An arginine on one of the target's helices gave this site its most distinctive feature, a positive charge beside a stretch of helix and strand rich in nonpolar and aromatic side chains. The target was the ribonuclease P/MRP protein subunit POP5 from hagfish (Myxinidae), and the binder was a 67-residue helical minibinder. All structures and binding changes described here were predicted by computation, not observed in experiments.

Target sequence: MVRLKNRYVLCVVRGGDLALRALSPSAVHKTLSHTLQAQHGVYGQARCLIGMTVFYVNMKTGVVIVRVRKDSLSLLSSALPFVSNVGYPPNRVPCHLQTLHVGGSIRSCQKFLIEYHRKTLQSQLAACVTNEERQRVRAAITSTCFSIGPDKDVDADLDLGSD

Starting binder: GSSSEESRARFEAAKRAAEEAIERGDKERAFRAVDEMVDIIEESDDMSDEDMRTAIYLHEQAIERLS

Predicted complex (target, then binder):
């Protein structure tokens, strides 16, 4: 049996809690299908949809993995920046997709997810306004067994967070 | 690897080990079991899309519940 070469496009949904709650494999697939048609016409849409699967959706983190044929990867990747909403009428919710990683295997995606969660927690620490927020984030980072960046000058971090 | 029956049995055992480790809060065992699931998928020609989704799902569960 000949296996088709696939790529796993790992994205995160940005748009707040309402966008995350609108996520499902079917809602994301419909959004992608519509965006592909708008960007590449009906023929380009049809080409990309052959073998395209919304492989995984996590409503808590906004992580979405789309499997697509390698030959169609450029059609999907060029359309992704133009996603502007998710959901079903009348409850479409504004959002965008940030492509984080393109992998050829599940292990590649799993390795990326560990690092992504670590970097996300480090970014949250840098944005903290209060010492209580910092302590919560540090505890979360410690439980993932990853170190954070330098903990120098906590008051300077408060100035960054005041913006 | 060996036979497809052996690969399936190894995969299902690793899946149960991951599920048990997540339920018990044993982070190290959970990630080791998920890594084994993925190793079996990569070694075998007869693993399905559902097997792949299960491995990713349990990996995310381990991150979410145990981190």
């Amino acid at each position: 049996m000949v296996r088709l070469k696939n790529r796993y496009v790992l994205c995160v949904v940005r748009g707040g809690d309402l966008a995350l709650r609108a996520l499902s494999p079917s809602a994301v697939h419909k959004t992608l299908s519509h965006t592909l048609q708008a960007q590449h016409g009906v023929y380009g849409q049809a080409r990309c949809l052959i073998g395209m699967t919304v492989f995984y959706v996590n409503m808590k983190t906004g992580v979405v993995i789309v499997r697509v044929r390698k030959d169609s990867l450029s059609l999907l990747s060029s359309a992704l920046p133009f996603v502007s909403n998710v959901g079903y009428p009348p409850n479409r919710v504004p959002c965008h997709l940030q492509t984080l990683h393109v992998g050829g295997s599940i292990r590649s995606c799993q390795k990326f997810l560990i690092e992504y969660h670590r970097k996300t927690l480090q970014s949250q620490l840098a944005a903290c306004v209060t010492n209580e927020e910092r302590q919560r984030v540090r505890a979360a980072i410690t439980s993932t067994c990853f170190s954070i960046g330098p903990d120098k000058d906590v008051d300077a971090d408060l100035d960054l967070g005041s913006d | 690897g060996s036979s497809s029956e052996e690969s399936r049995a190894r995969f299902e055992a690793a899946k149960r080990a991951a599920e048990e480790a997540i339920e018990r809060g044993d982070k190290e065992r959970a990630f080791r079991a998920v890594d084994e699931m993925v190793d079996i998928i990569e070694e075998s020609d007869d693993m399905s899309d559902e097997d792949m989704r299960t491995a990713i799902y349990l990996h995310e569960q381990a991150i979410e519940r145990l981190s």

That arginine was the target's Arg107, and it began in salt bridges with Asp35, Asp39 and Glu42 on the binder's second helix. The binder's third helix lay across the target's strand residues Phe55 and Tyr56 and its helical residues Ile106, Gln110, Leu113, Ile114 and His117. Each trial altered the template, meaning the best design up to that point, and was judged against it.

The first trial, E42D, was predicted to leave binding about the same. On the second helix, Glu42 had paired with the target's Arg107, whereas the shorter aspartate made no lasting contact. That salt bridge seemed dispensable, perhaps because the binder had other acids near the arginine. The template was unchanged.

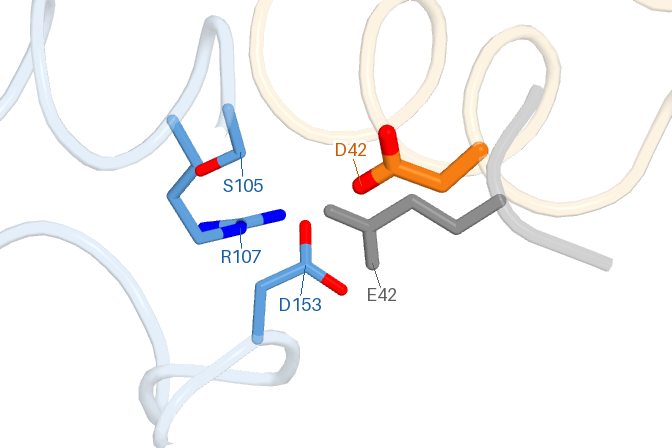
E42D near the target's Ser105, Arg107 and Asp153, with the old side chain in gray, the new one in orange and target residues in blue. In every panel, a dashed line is a polar contact in that particular model; only those that persist from model to model count as bonds in the text.

For F31I, the prediction was that binding went up. Neither phenylalanine nor isoleucine at this second-helix position touched the target consistently, but the binder shifted. Its Glu60 left the target's Leu113, settled against Thr61 and Val63 and hydrogen-bonded to His117, while its Glu64 lost a salt bridge to the target's Lys60. The smaller side chain may have let the helices seat differently, though no direct contact explained the gain. F31I entered the template.

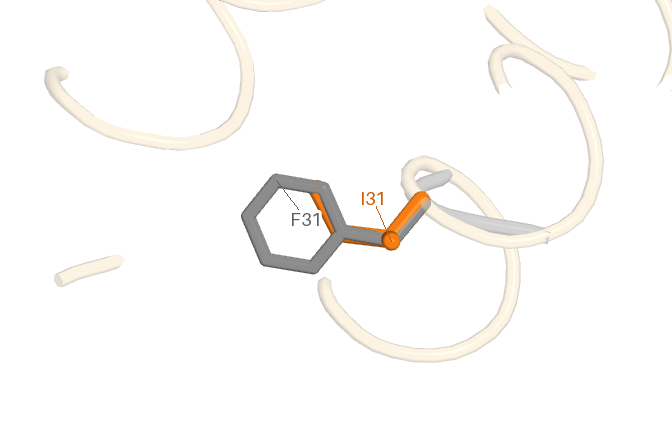
F31I, with the old binder laid onto the new pose and no target residue close enough to be drawn.

Together, K27F and A55S were computed to enhance affinity. Lys27, on the second helix, had no persistent contact in this template, and the phenylalanine replacing it lay against the target's Ser143 and Thr144. On the third helix, Ala55 had grazed the target's Gln110, and serine grazed Ile106 instead. The binder's Glu64 also regained its salt bridge. The newly covered surface made the ring a plausible contributor, but neither substitution was tested alone. Both were carried forward.

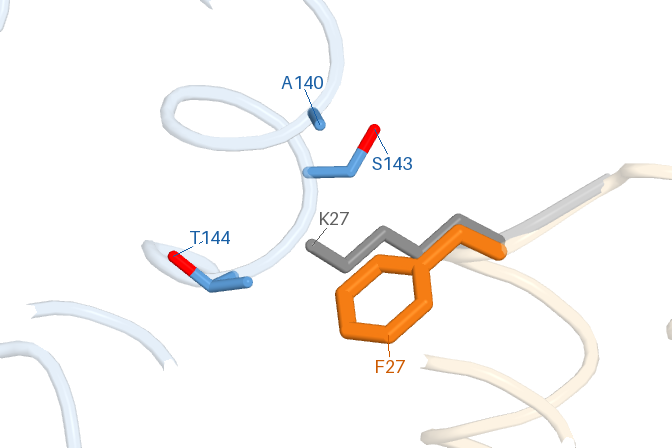
K27F beside the target's Ala140, Ser143 and Thr144, with the old binder laid onto the new pose.

With D49W, the binder was expected to be a far looser partner. Asp49, on the third helix, had rested against the target's Phe55 and formed a salt bridge with Arg67. The tryptophan variant could not be placed on the target with confidence, so its contacts were unknown. Exchanging a small, complementary charge for a bulky ring was probably too disruptive here, and the template kept Asp49.

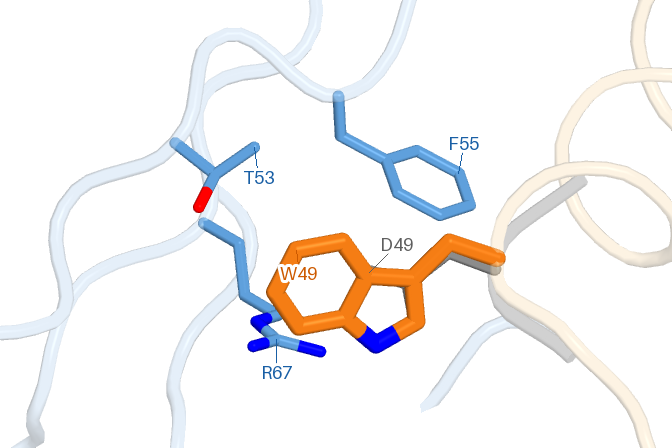
D49W with the target's Thr53, Phe55 and Arg67.

R53K underperformed the template in predicted binding. Arg53, a turn further along the third helix, had hydrogen-bonded to the backbone of the target's Phe55. Lysine leaned on that residue without making the bond. Elsewhere, the binder's Asp49 lost touch with Phe55 and its Glu42 with Arg107. Positive charge alone was evidently insufficient, and the substitution was dropped.

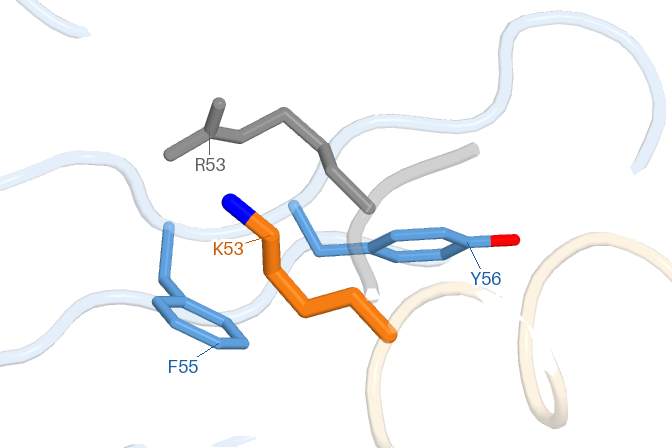
R53K beside the target's Phe55 and Tyr56.

At the same position, R53N also appeared weaker in the modelled complex. Asparagine kept the backbone hydrogen bond and packed against the target's Phe55, so that bond could not be the whole explanation. The binder gained contacts with Gln110 and Ser143, but its Val38 and Asp39 lost Arg107, and its Ile56 lost Ile106. Since both replacements disturbed distant contacts, arginine may have helped hold the whole binder in register. Arg53 stayed.

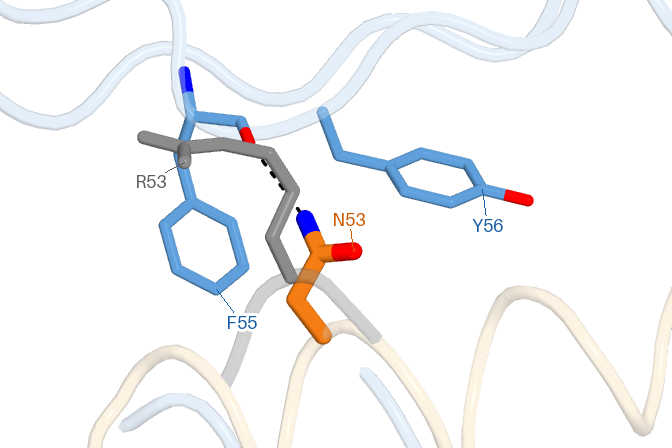
R53N beside the target's Phe55 and Tyr56.

The model indicated that V38Y weakened the interface. Val38, on the second helix, had nestled against the target's Arg107 and Gln110, but tyrosine touched only Gln110. The binder moved, bringing its Glu60 against His117 and breaking the salt bridge from its Asp39 to Arg107. The ring was probably too large for a space that suited valine, which was retained.

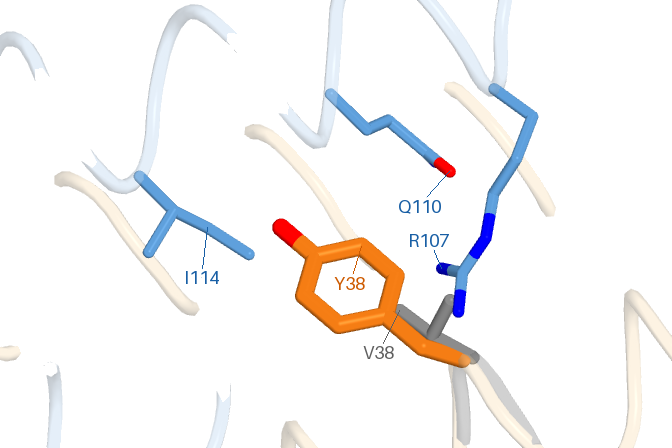
V38Y with the target's Arg107, Gln110 and Ile114, the old binder laid onto the new pose.

For V34A with L66Q, predicted binding went down. At position 34 on the second helix, both valine and alanine only brushed the target's Gln110. Near the end of the third helix, glutamine preserved Leu66's contact with the target's Ala140 and added a hydrogen bond to Ser143. The binder's Glu60 picked up Leu113, while its Glu64 lost the salt bridge to Lys60. These contacts did not clearly explain the decline or assign it to either substitution, and neither was kept.

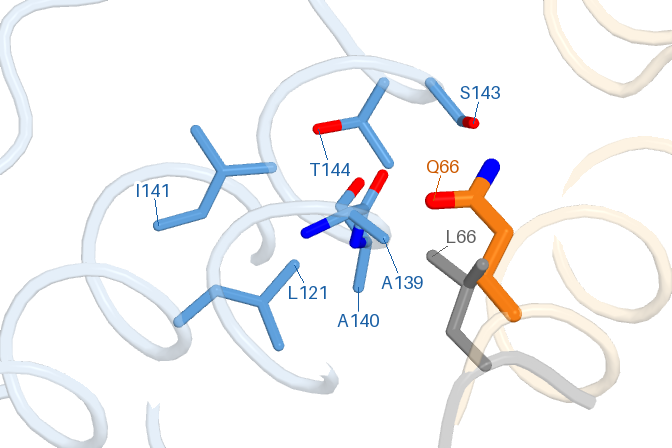
L66Q among the target's Leu121, Ala139, Ala140, Ile141, Ser143 and Thr144.

R32K and D39N, both on the second helix, were roughly neutral for computed affinity. Arg32 had made no regular contact, whereas lysine reached the target's Phe146. Asp39 had formed salt bridges with the target's Arg107 and Lys152, and asparagine kept just a hydrogen bond to Arg107. Either both changes mattered little or a gain offset a loss. The template stood.

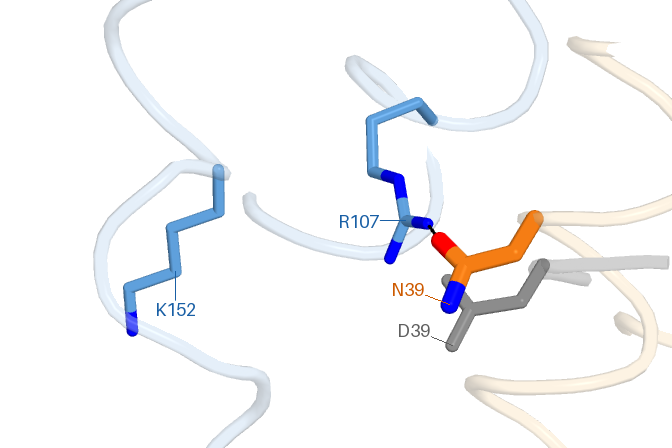
D39N with the target's Arg107 and Lys152.

V34Y was predicted to give the target a much looser partner. Valine had skimmed the target's Gln110, and tyrosine merely skimmed Ile114, but the binder was displaced. Its Val38, Asp39 and Glu42 all lost Arg107. New salt bridges, from its Asp35 to the target's Arg118 and its Glu42 to Lys111, apparently did not compensate. A residue with little target contact could still have little room to grow, and Val34 remained.

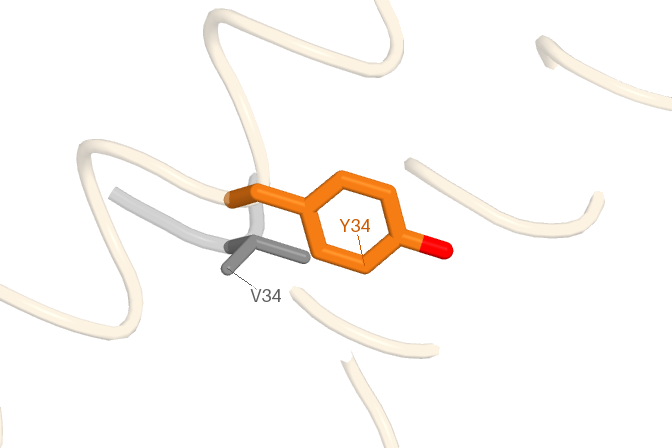
V34Y, with the old binder laid onto the new pose and no target residue near enough to be drawn.

E60M outperformed the template by a wide margin in predicted binding. Glu60, on the third helix, had hydrogen-bonded to the target's Tyr56, Asn58, Thr61 and His117 and pressed against Tyr56, Thr61 and Val63. Methionine gave up those bonds and packed against Tyr56 and Leu113. The binder's Phe27 and Ile31 also reached Ile114, and its Arg32 bonded to the backbone of Ser147, although its Val38 lost Gln110. Burying a carboxylate means stripping away its water, a cost that hydrogen bonds may not repay. A long, flexible, nonpolar side chain probably suited this pocket better, and E60M joined the template.

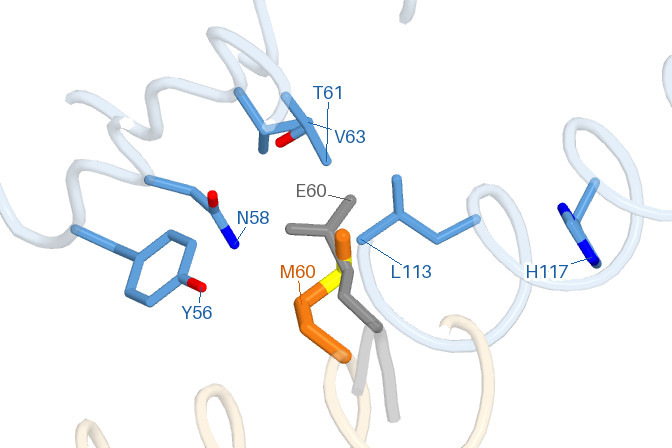
E60M among the target's Tyr56, Asn58, Thr61, Val63, Leu113 and His117.

The variant carrying D35M and H59L looked far weaker in the modelled complex. On the second helix, methionine kept Asp35's contact with the target's Ile148 and added Gln110, but forfeited the salt bridge to Arg107. On the third, leucine kept His59's packing against Gln110 and Ile114 and added Leu113, but could not hydrogen-bond to the Gln110 backbone. The binder's Phe27 also lost Ile114, and its Arg32 lost Ser147. The added nonpolar contact seemed a poor exchange for these losses, and the pair was discarded.

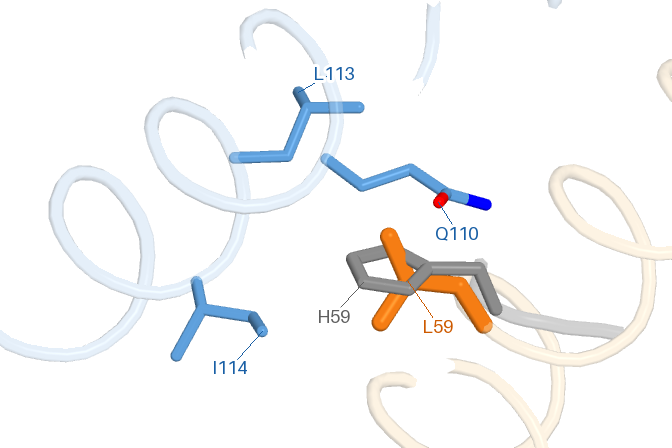
H59L with the target's Gln110, Leu113 and Ile114.

According to the model, H59T with M60V weakened the interface. Threonine hydrogen-bonded to the target's Gln110, but lacked histidine's backbone bond and its contact with Ile114. Valine touched Tyr56 but, unlike methionine, missed Leu113. The binder's Ile63 gained Ile114, while its Ser55, Ile56 and Leu66 lost contacts with Gln110, Phe55 and His117, respectively. Both new side chains may have been too short, though their effects could not be separated. The template was retained.

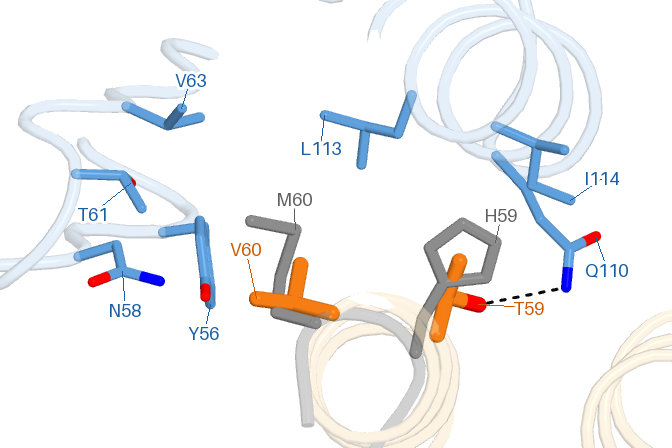
H59T and M60V with the target's Tyr56, Asn58, Thr61, Val63, Gln110, Leu113 and Ile114.

For E42K with E64L, computed binding fell sharply. The binder's Glu42 had paired with the target's Arg107, and its Glu64, on the third helix, with Lys60. No reliable arrangement emerged for the variant. Losing the Glu42 salt bridge had been tolerated in E42D, so repulsion between lysine and Arg107, the removal of Glu64, or both might have been responsible. Neither substitution went forward.

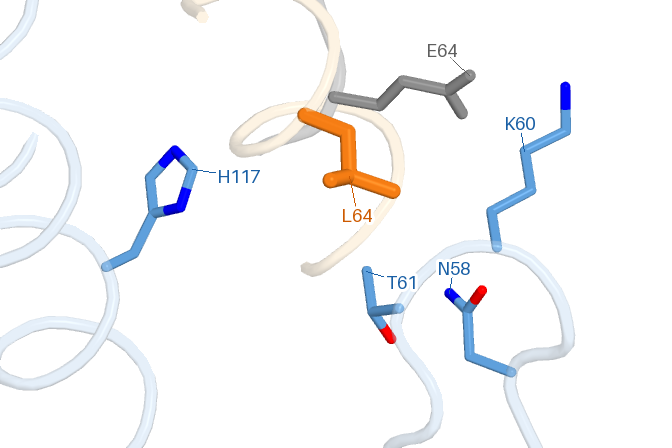
E64L with the target's Asn58, Lys60, Thr61 and His117.

On its own, H59L was predicted to reduce affinity. Leucine again packed against the target's Gln110, Leu113 and Ile114 without histidine's backbone hydrogen bond, while the binder's Asp35 gained a bond to the backbone of Gly149. The position seemed to reward a side chain that could both pack and bond to that Gln110 backbone. The decline was smaller than with D35M included, suggesting that replacing Asp35 had carried its own cost. His59 stayed.

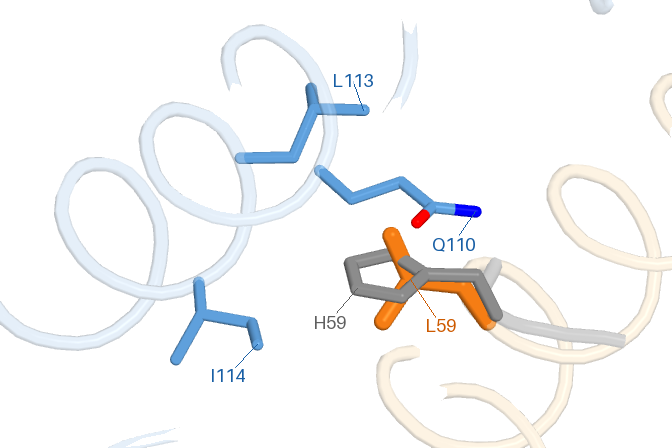
The single substitution H59L with the target's Gln110, Leu113 and Ile114.

With I31L and R53K, the binder was expected to be a much looser partner. Ile31 had by now settled against the target's Ile114, Phe146 and Ile148, and leucine missed Ile148. Lysine again touched Phe55 without arginine's backbone bond. The binder's Phe27 lost Ile114 and Thr144 and its Arg32 lost Ser147, though its Glu64 gained a hydrogen bond to Asn58. R53K alone had caused a smaller predicted loss, hinting that isoleucine's shape mattered too, but that comparison involved an earlier template. Both substitutions were set aside.

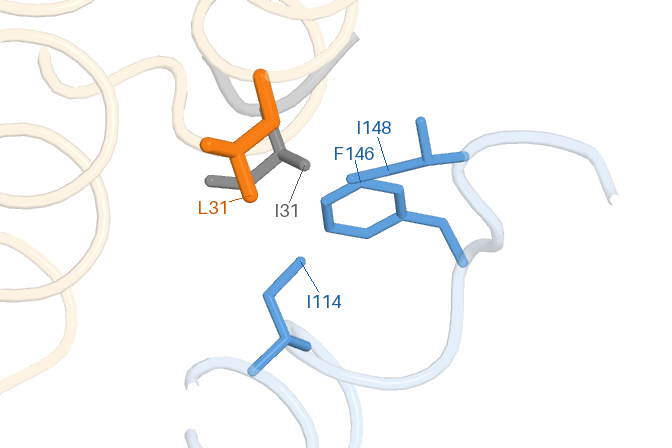
I31L with the target's Ile114, Phe146 and Ile148.

The best design overall therefore carried K27F, F31I, A55S and E60M. It was predicted to bind far better than the starting binder, with a confidently modelled interface.

Final binder: GSSSEESRARFEAAKRAAEEAIERGDFERAIRAVDEMVDIIEESDDMSDEDMRTSIYLHMQAIERLS

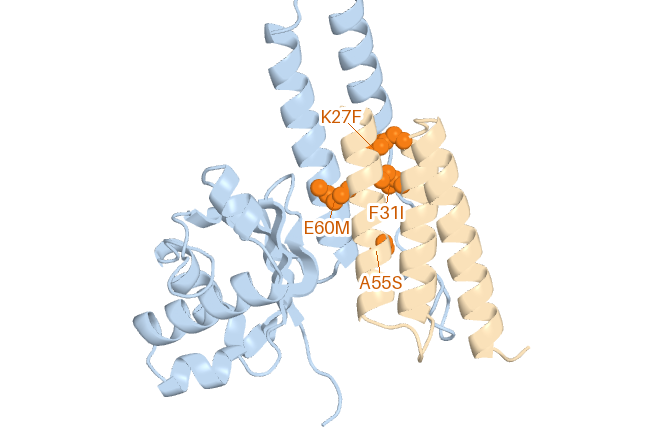
The whole final complex, with the target in pale blue, the binder in pale orange and side chains that differ from the start as orange spheres.

For this target, the predictions favored nonpolar packing held in place by particular polar contacts. The clearest preference was for a long, uncharged side chain, methionine, at binder position 60, against the target's Tyr56 and Leu113. The binder's Met52 and Ile56 covered Phe55 and Ile106, and its Ile63 and Leu66 met His117, though only Leu66 among these was varied. Its Phe27 and Ile31 covered the patch around Ile114 and Phe146.

Among polar residues, the predictions favored keeping the binder's Asp49 opposite Arg67, Arg53 at the Phe55 backbone and His59 at the Gln110 backbone. They also favored acids facing the target's Arg107, particularly Asp35, with more latitude at positions 39 and 42. They argued against bulky rings at binder positions 34, 38 and 49, against shortening positions 59 and 60 together, and against combining a positive charge at 42 with loss of the acid at 64.